Mutating a minibinder against a Hymenobacter nucleotide kinase

The surface that this binder covers on its target, a nucleotide kinase from Hymenobacter, spans strand, helix and loop, with tryptophans and small nonpolar side chains alongside a few charged ones. The binder is a helical protein of 70 residues. Every structure described here, and every gain, loss or lack of change, is computed rather than measured.

Target sequence: MVIHLLSGPIRSGKTTRLRRWAAGRPDVAGLLMPTDAHGRRYFLDMATGLQWPASARPGQWPVVSIGRFQFAPAAFGWANAALSGAAEAPPAWLVVDEIGPLELRGAGLAPALRQLLEAETRPQHLVLVVRAALVEQVMQHFGLARWPVVPFREQR

Starting binder: MEEVKEEIIEFIQDHYVGKEAYALSKFLAKALKMVENGDDKGDIVKEIKDFFKKNGFASELEKLFLKLAD

Predicted starting complex, target first:
């Protein structure tokens, strides 16, 4: 397995780049977290096109806060199920958007990512979206140095 | 139909988690595709009833799904 890190500033268009890169590629699966026209975050299952709300509904409580964003806690259950399902019959390329502070605490997408990294069968390529400031911590926390780690390139 | 879709999503969010919520959301996408494609209403109804019978999800949710075929 080769790990491809996609890192950059917040709002650098990383999700849009991944969607464009994946278009017309039959062996790409994984999970994206785009933003809709109203500023709400949702999960996108890349293999199926299935979408699921990630942002908390108005008045919903409790919420998971990451910076200014408020997430529905149950949405991560959905997201982990989608990612684990994709990883069980692993594609050539598996995408995970994004690994950040919540995952460094063992929450968010960490359960499905850990299961994937410890599985007997893994994708040939794992694309991880990680903020530049967190790359070192993410690599240590998940033990990513066990595999070759390279920068993500759309031309591949 | 947008109101019914939103009602289904909210019901799933309120009553199901994890793999069950994912399975229901996947089936919702299939049902909506059948409607969009202009599939026969009887086929859509049968598909919904078969799915709920096999999986045992709440009958109140099944009624919401059946509204998609109206």
């Amino acid at each position: 397995m080769v790990i491809h890190l996609l890192s950059g500033p917040i709002r650098s268009g990383k999700t849009t780049r991944l969607r464009r890169w994946a278009a017309g590629r039959p062996d790409v699966a994984g999970l994206l977290m785009p933003t809709d026209a109203h500023g709400r975050r949702y999960f996108l299952d890349m293999a199926t096109g299935l979408q699921w709300p990630a942002s908390a509904r108005p008045g919903q409580w409790p919420v998971v806060s990451i910076g200014r964003f408020q997430f529905a806690p149950a949405a991560f259950g959905w997201a982990n199920a989608a990612l684990s399902g994709a990883a069980e019959a692993p594609p050539a390329w598996l995408v995970v958007d994004e690994i950040g502070p919540l995952e460094l605490r063992g929450a968010g997408l960490a359960p499905a990512l850990r299961q994937l990294l410890e599985a007997e069968t893994r994708p040939q390529h794992l694309v991880l979206v990680v903020r530049a400031a967190l790359v070192e911590q993410v690599m240590q926390h998940f033990g990513l140095a066990r595999w070759p780690v390279v920068p993500f390139r759309e031309q591949r | 139909m947008e109101e019914v879709k939103e009602e289904i999503i909210e019901f799933i969010q309120d009553h199901y988690v994890g793999k069950e919520a994912y399975a229901l959301s996947k089936f919702l996408a299939k049902a909506l595709k059948m409607v969009e494609n202009g599939d026969d209403k009887g086929d859509i109804v049968k598909e919904i009833k078969d799915f709920f019978k096999k999986n045992g999800f709440a009958s109140e949710l099944e009624k919401l799904f059946l509204k998609l075929a109206d």

On the binder's first helix, Ile9, Ile12 and Gln13 gather around target Trp52, while Asp14 forms a salt bridge with target Arg57. On its second helix, Tyr22 and Ser25 both meet target Trp78. Each mutant is made from the best design so far and compared with it.

Glu10→Trp, in the first helix, gives a better predicted binder. The glutamate only grazes target Arg57, whereas the tryptophan rests against it, probably because a broad aromatic ring suits arginine's long chain and flat charged end. The mutation is kept.

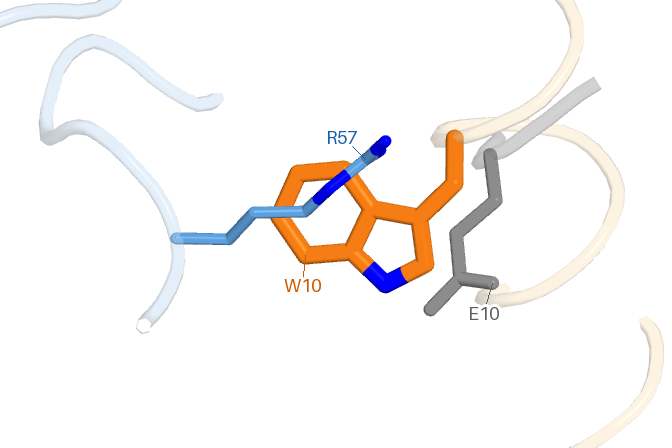
Glu10→Trp beside target Arg57, with the old side chain in gray, the new one in orange and target residues in blue. Throughout, dashed lines are the polar contacts of just the one model drawn; the text follows the consensus of the predictions, so the two can differ.

Tyr22→Trp, in the second helix, is predicted to bind worse. Both rings lie against target Trp78, Ala81 and Ala82, but tryptophan gives up tyrosine's hydrogen bond to target Asp45 and its contact with Leu50. Those losses may explain the decline, and the tyrosine stays.

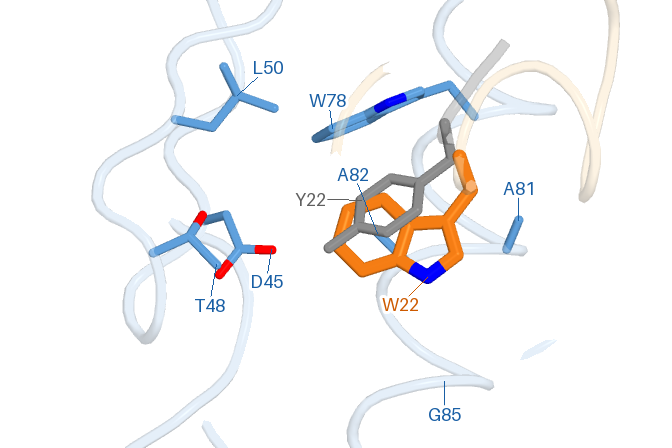
Tyr22→Trp among target Asp45, Leu50, Trp78, Ala81 and Ala82.

With Gln13→Met, predicted affinity increases. Glutamine touches target Trp52 and hydrogen-bonds to the backbone of Pro53; methionine keeps Trp52 and reaches target Ala74 and Ala75. A flexible nonpolar chain seems to be worth more here than the hydrogen bond. Binder Trp10 also gains target Pro53, while binder Tyr22 leaves Leu50. The mutation is carried forward.

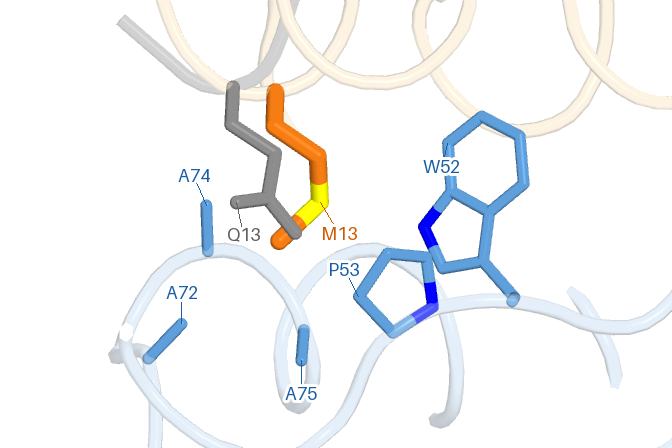
Gln13→Met with target Trp52, Pro53, Ala74 and Ala75.

Leu28→Ile, in the second helix, ranks about the same. Leucine skims target Leu50 and Trp52, while isoleucine sits more firmly on Trp52, and binder Trp10 picks up target Ala72. The added contact brings no clear benefit, so the leucine remains.

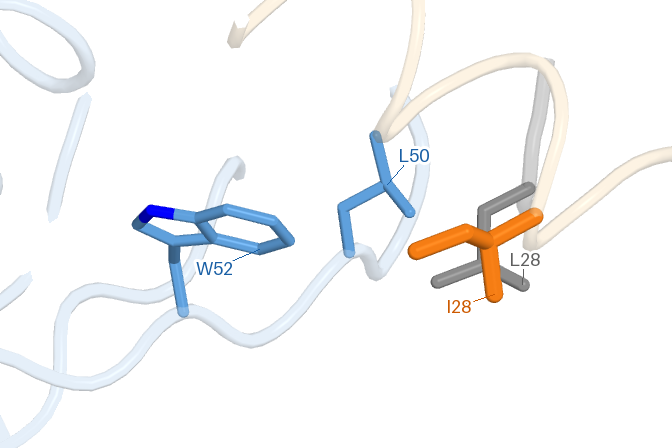
Leu28→Ile near target Leu50 and Trp52.

Ala29→Gly leaves predicted affinity essentially unchanged. Removing this methyl group from the second helix ends a contact with target Thr48, which apparently contributes little. The mutation is not kept.

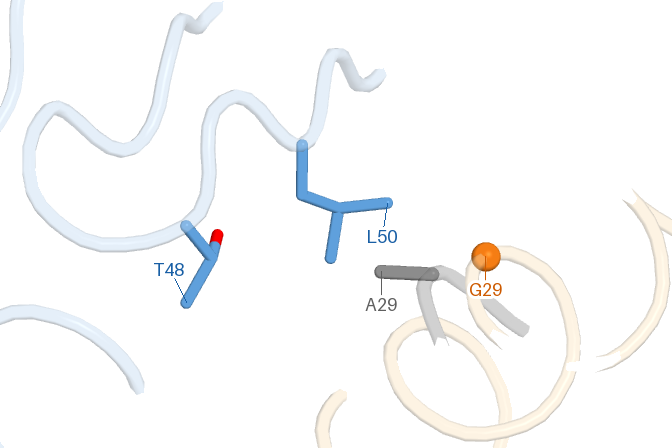
Ala29→Gly near target Thr48 and Leu50.

Met13→Glu is predicted to weaken binding greatly. Glutamate still touches target Trp52 and adds a salt bridge to Arg57, but abandons Ala74 and Ala75. Binder Trp10 loses target Pro53, although binder Tyr22 and Lys26 gain target Leu50. A new ion pair seems poor compensation for placing a charge where nonpolar packing was.

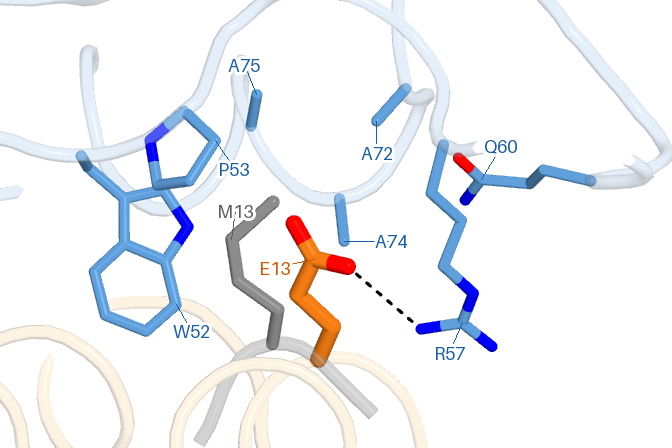
Met13→Glu with target Trp52, Arg57, Ala74 and Ala75.

Asp14→Lys makes a much poorer predicted binder. The salt bridge to target Arg57 disappears, and lysine finds no lasting partner. Reversing the charge probably turns an attraction to the arginine into repulsion.

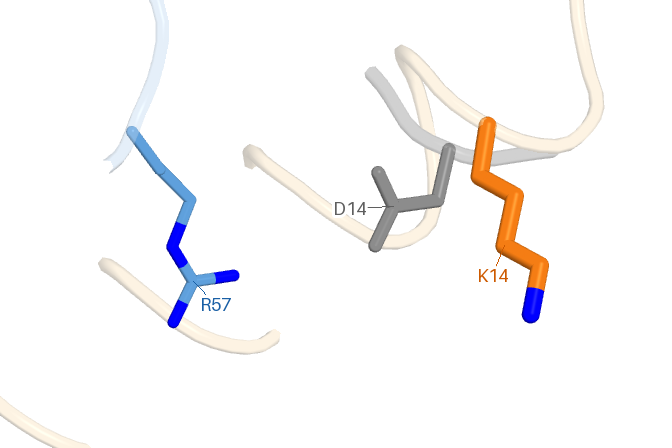
Asp14→Lys beside target Arg57.

Trp10→Asp ranks far lower. Aspartate forms a salt bridge with target Arg57 in place of the ring's packing against Pro53 and Arg57, and binder Met13 trades target Ala74 and Ala75 for Pro53. At position 10, covering the surface appears to matter more than complementing its charge.

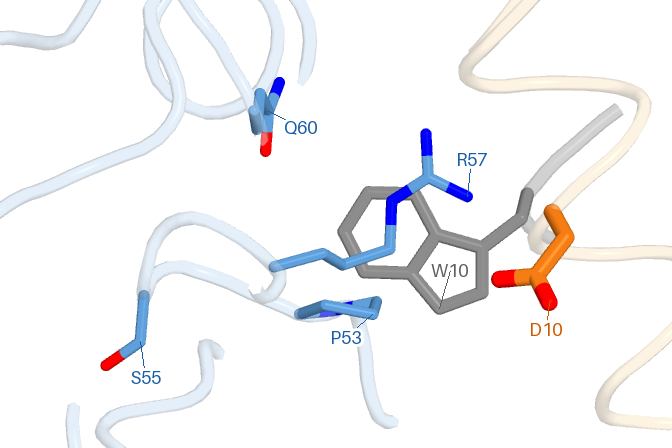
Trp10→Asp with target Pro53, Ser55, Arg57 and Gln60.

For Ala21→Gln/Tyr22→Glu/Ser25→His, all in the second helix, predicted affinity decreases. Glutamine meets target Trp78 more fully than alanine does. Histidine keeps serine's contacts with target Trp52 and Trp78 and adds Asp45, Leu50 and a hydrogen bond to Thr48. Glutamate, however, loses tyrosine's contacts and lies near the like charge of target Glu88. The first helix is affected too, with binder Ile9 losing target Pro53 and binder Ile12 exchanging Trp52 for Trp78. The glutamate is a plausible cause, but its effect cannot be separated from the others.

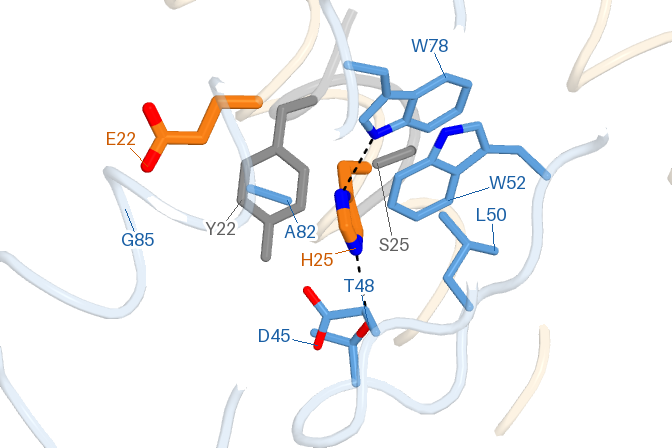
Ser25→His and Tyr22→Glu with target Asp45, Thr48, Leu50, Trp52 and Trp78.

Ile9→Leu is predicted to bind far worse. Isoleucine fits against target Trp52 and Pro53, whereas the mutant cannot be placed reliably on the target. Since the side chains are isomers, the position of the branch may matter, though there are no dependable new contacts to show why.

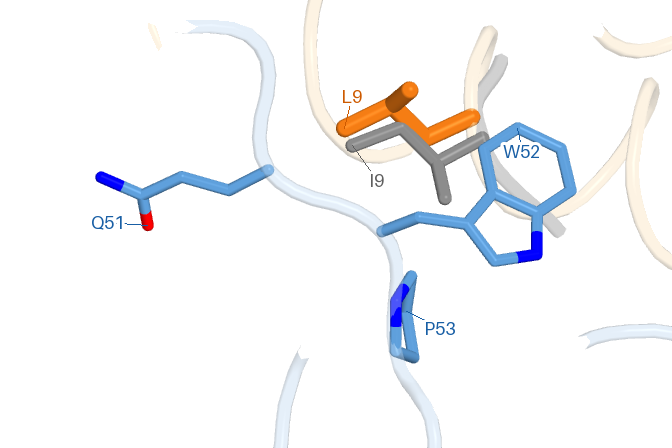
Ile9→Leu beside target Gln51, Trp52 and Pro53.

Ile12→Glu/Asp14→Glu/Leu32→Phe ranks much lower. It puts a charge where isoleucine meets target Trp52, lengthens the partner of target Arg57, and enlarges a residue that brushes target Leu50. The modelled arrangement becomes uncertain, and no single mutation can be blamed.

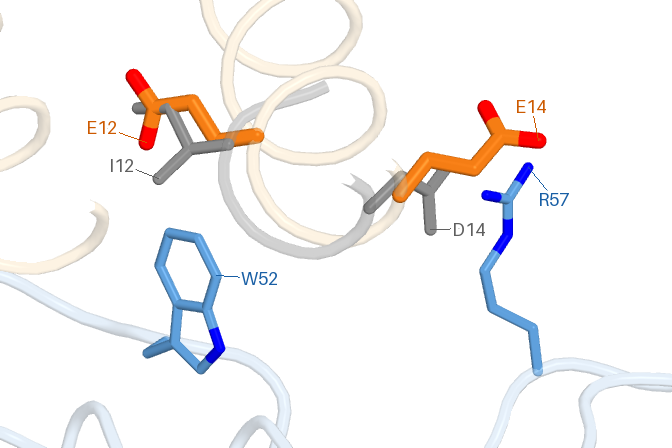
Ile12→Glu and Asp14→Glu with target Trp52 and Arg57.

With Ile9→Val/Ile12→Met/Met13→Ile, predicted affinity decreases sharply. Valine keeps target Pro53 but loses Trp52, the new methionine stays on Trp52, and the new isoleucine touches Trp52 and Pro53 without reaching Ala74 or Ala75. The binder shifts, bringing its Tyr22 and Lys26 onto target Leu50. All these side chains are nonpolar, which suggests that length and shape count too.

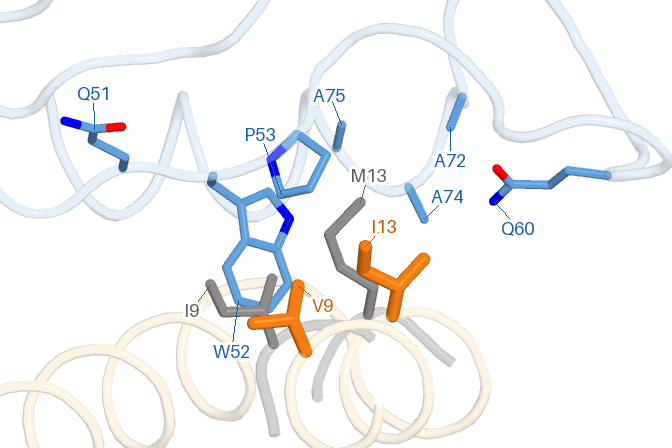
Met13→Ile and Ile9→Val with target Trp52, Pro53, Ala74 and Ala75.

Met1→Pro/Trp10→Asp/Met13→Ala is a far poorer predicted binder. Binder Met1 has no stable target contact to lose, but the other mutations remove the large side chains covering target Trp52, Pro53, Arg57, Ala74 and Ala75. No trustworthy model of the complex emerges, and the decline agrees with that of Trp10→Asp alone.

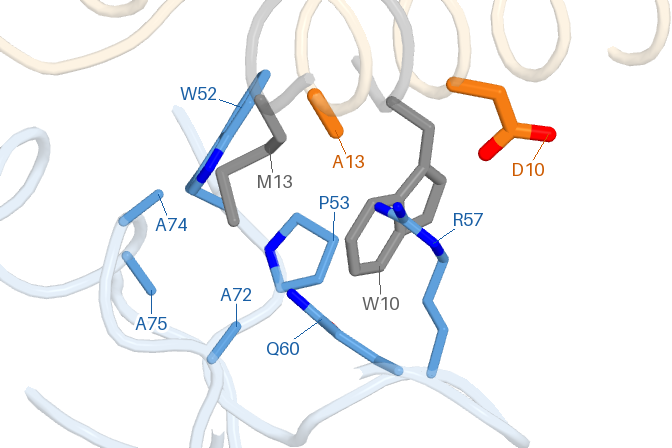
Met13→Ala and Trp10→Asp with target Trp52, Pro53, Arg57, Ala74 and Ala75.

Met13→Ile/Tyr22→Phe/Lys26→Ser is predicted to weaken binding. Isoleucine again exchanges target Ala74 and Ala75 for Pro53. Phenylalanine preserves tyrosine's packing but lacks the hydroxyl that bonds to target Asp45, and serine loses lysine's faint contact with target Thr48. Any of these losses could contribute.

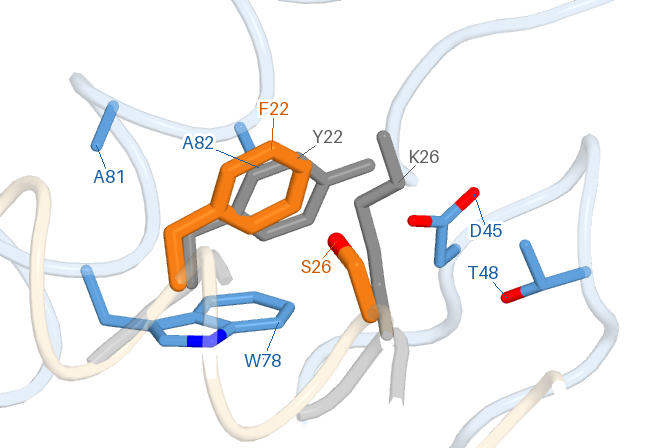
Tyr22→Phe and Lys26→Ser with target Asp45, Thr48, Trp78, Ala81 and Ala82.

Trp10→Glu/Met13→Ala/Ala21→Ser is predicted to bind much worse. Glutamate keeps target Arg57 but loses Pro53, and alanine at 13 hardly reaches target Trp52 and Ala74. Position 21 grazes target Trp78 as before. Binder Tyr22 and Lys26 gain target Leu50, apparently too little to offset the packing lost along the first helix.

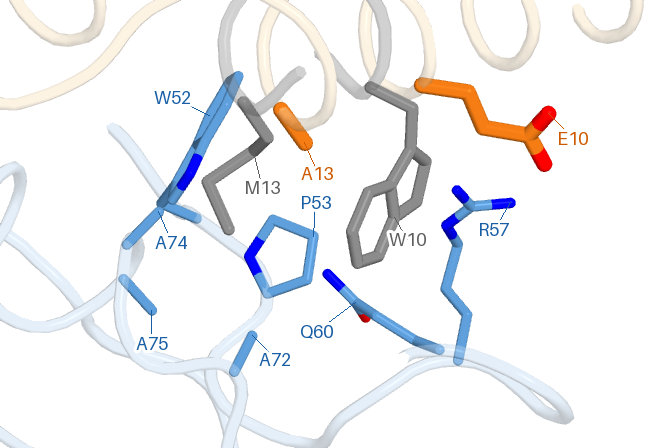
Met13→Ala and Trp10→Glu with target Trp52, Pro53, Arg57 and Ala74.

Val4→Ile/Val17→Pro/Tyr22→Trp ranks higher. Position 4, in the first helix, and position 17, in the following loop, make no sustained target contact before or after. Tryptophan gives up target Asp45 and Trp78, keeps Ala81 and Ala82, and extends to Gly85. Binder Trp10 gains target Ala72, and binder Met13 gains Pro53. Tyr22→Trp alone ranks lower in an earlier design, so the gain cannot simply be assigned to it. Proline may stiffen the loop and adjust how the helices sit, but no mutant tests this separately. All three mutations are carried forward.

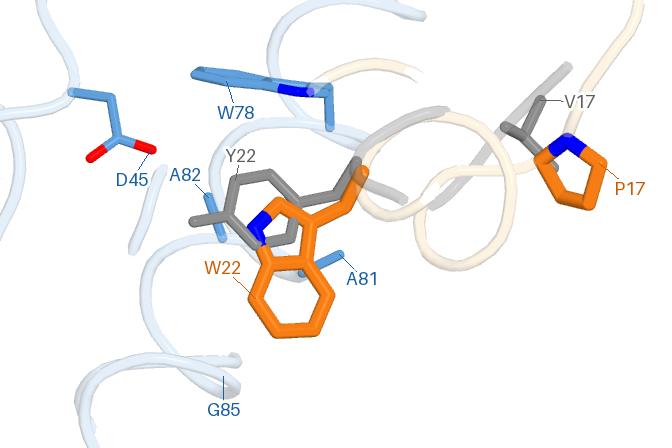
Tyr22→Trp and Val17→Pro with target Asp45, Trp78, Ala81, Ala82 and Gly85.

Ala23→Leu is predicted to bind about equally well. Although this position adjoins binder Trp22, neither side chain engages the target, which probably explains the indifference. The alanine stays.

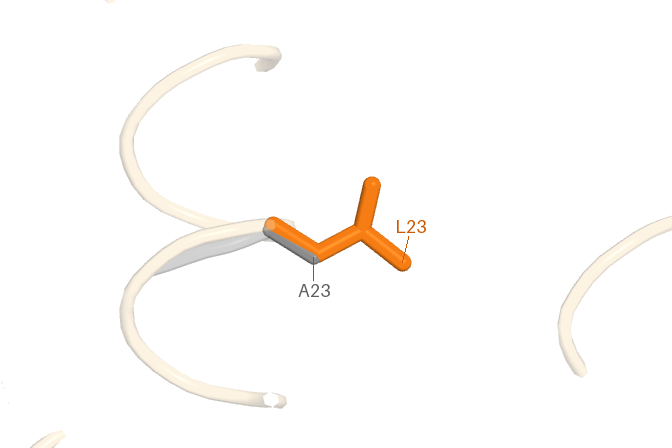
Ala23→Leu, with no target residue close enough to draw.

Ala21→Trp causes a large decrease in predicted affinity. Alanine lightly touches target Trp52 and Trp78, and with tryptophan the binder has no reliable placement. The gap may be too narrow for so large a ring, so a light contact need not mean room to grow.

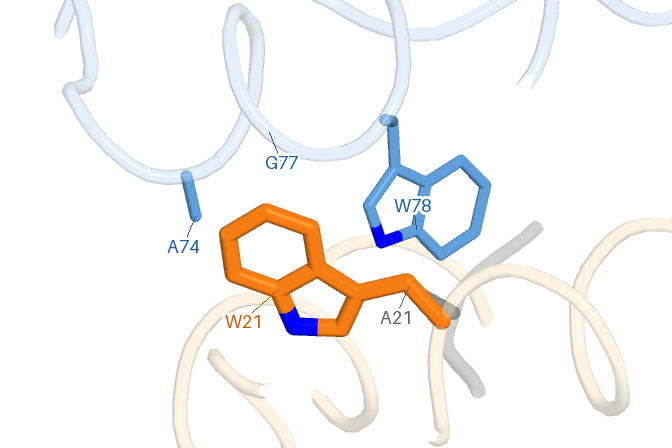
Ala21→Trp near target Ala74, Gly77 and Trp78.

Lys49→Arg, in the binder's third helix, makes no appreciable difference to predicted binding. The positive charge is conserved, and neither residue holds a contact with the target. The mutation is not kept.

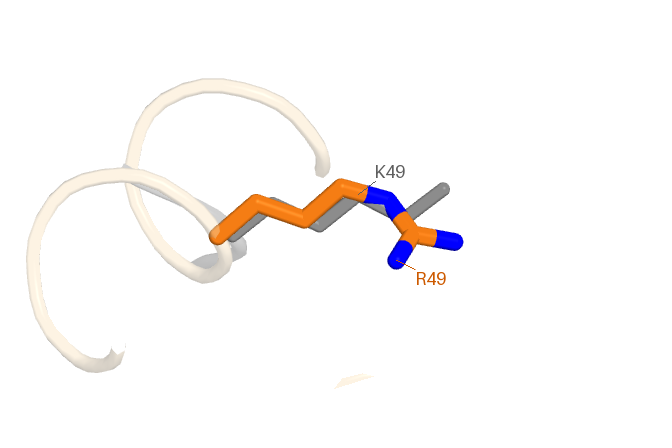
Lys49→Arg, with no target residue near enough to show.

The best design overall carries Val4→Ile/Glu10→Trp/Gln13→Met/Val17→Pro/Tyr22→Trp. It is a far better predicted binder than the start, and its interface is modelled with confidence.

Final binder: MEEIKEEIIWFIMDHYPGKEAWALSKFLAKALKMVENGDDKGDIVKEIKDFFKKNGFASELEKLFLKLAD

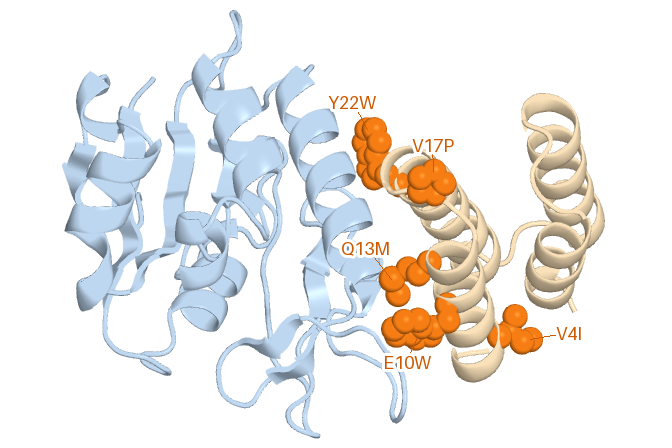
The final complex, with the target in pale blue, the binder in pale orange and side chains that differ from the start as orange spheres.

The predictions favor a first helix that covers target Trp52 and Pro53 with well-fitted nonpolar side chains. On the binder, that means isoleucine at 9, a nonpolar residue such as isoleucine at 12, and methionine at 13, long enough to reach target Ala74 and Ala75. Target Arg57 is best met by a tryptophan ring at binder position 10 and an aspartate at 14. On the second helix, the favored design has a small residue at 21, Ser25 hydrogen-bonded to target Trp78, and an aromatic ring at 22 over target Ala81 and Ala82, where the choice of tyrosine or tryptophan may depend on the surrounding mutations.

The predictions disfavor acidic residues at binder positions 10 and 13, even when they form salt bridges, as well as a positive charge at 14, leucine at 9 and tryptophan at 21. The mutations tried at 23, 28, 29 and 49 offer little either way.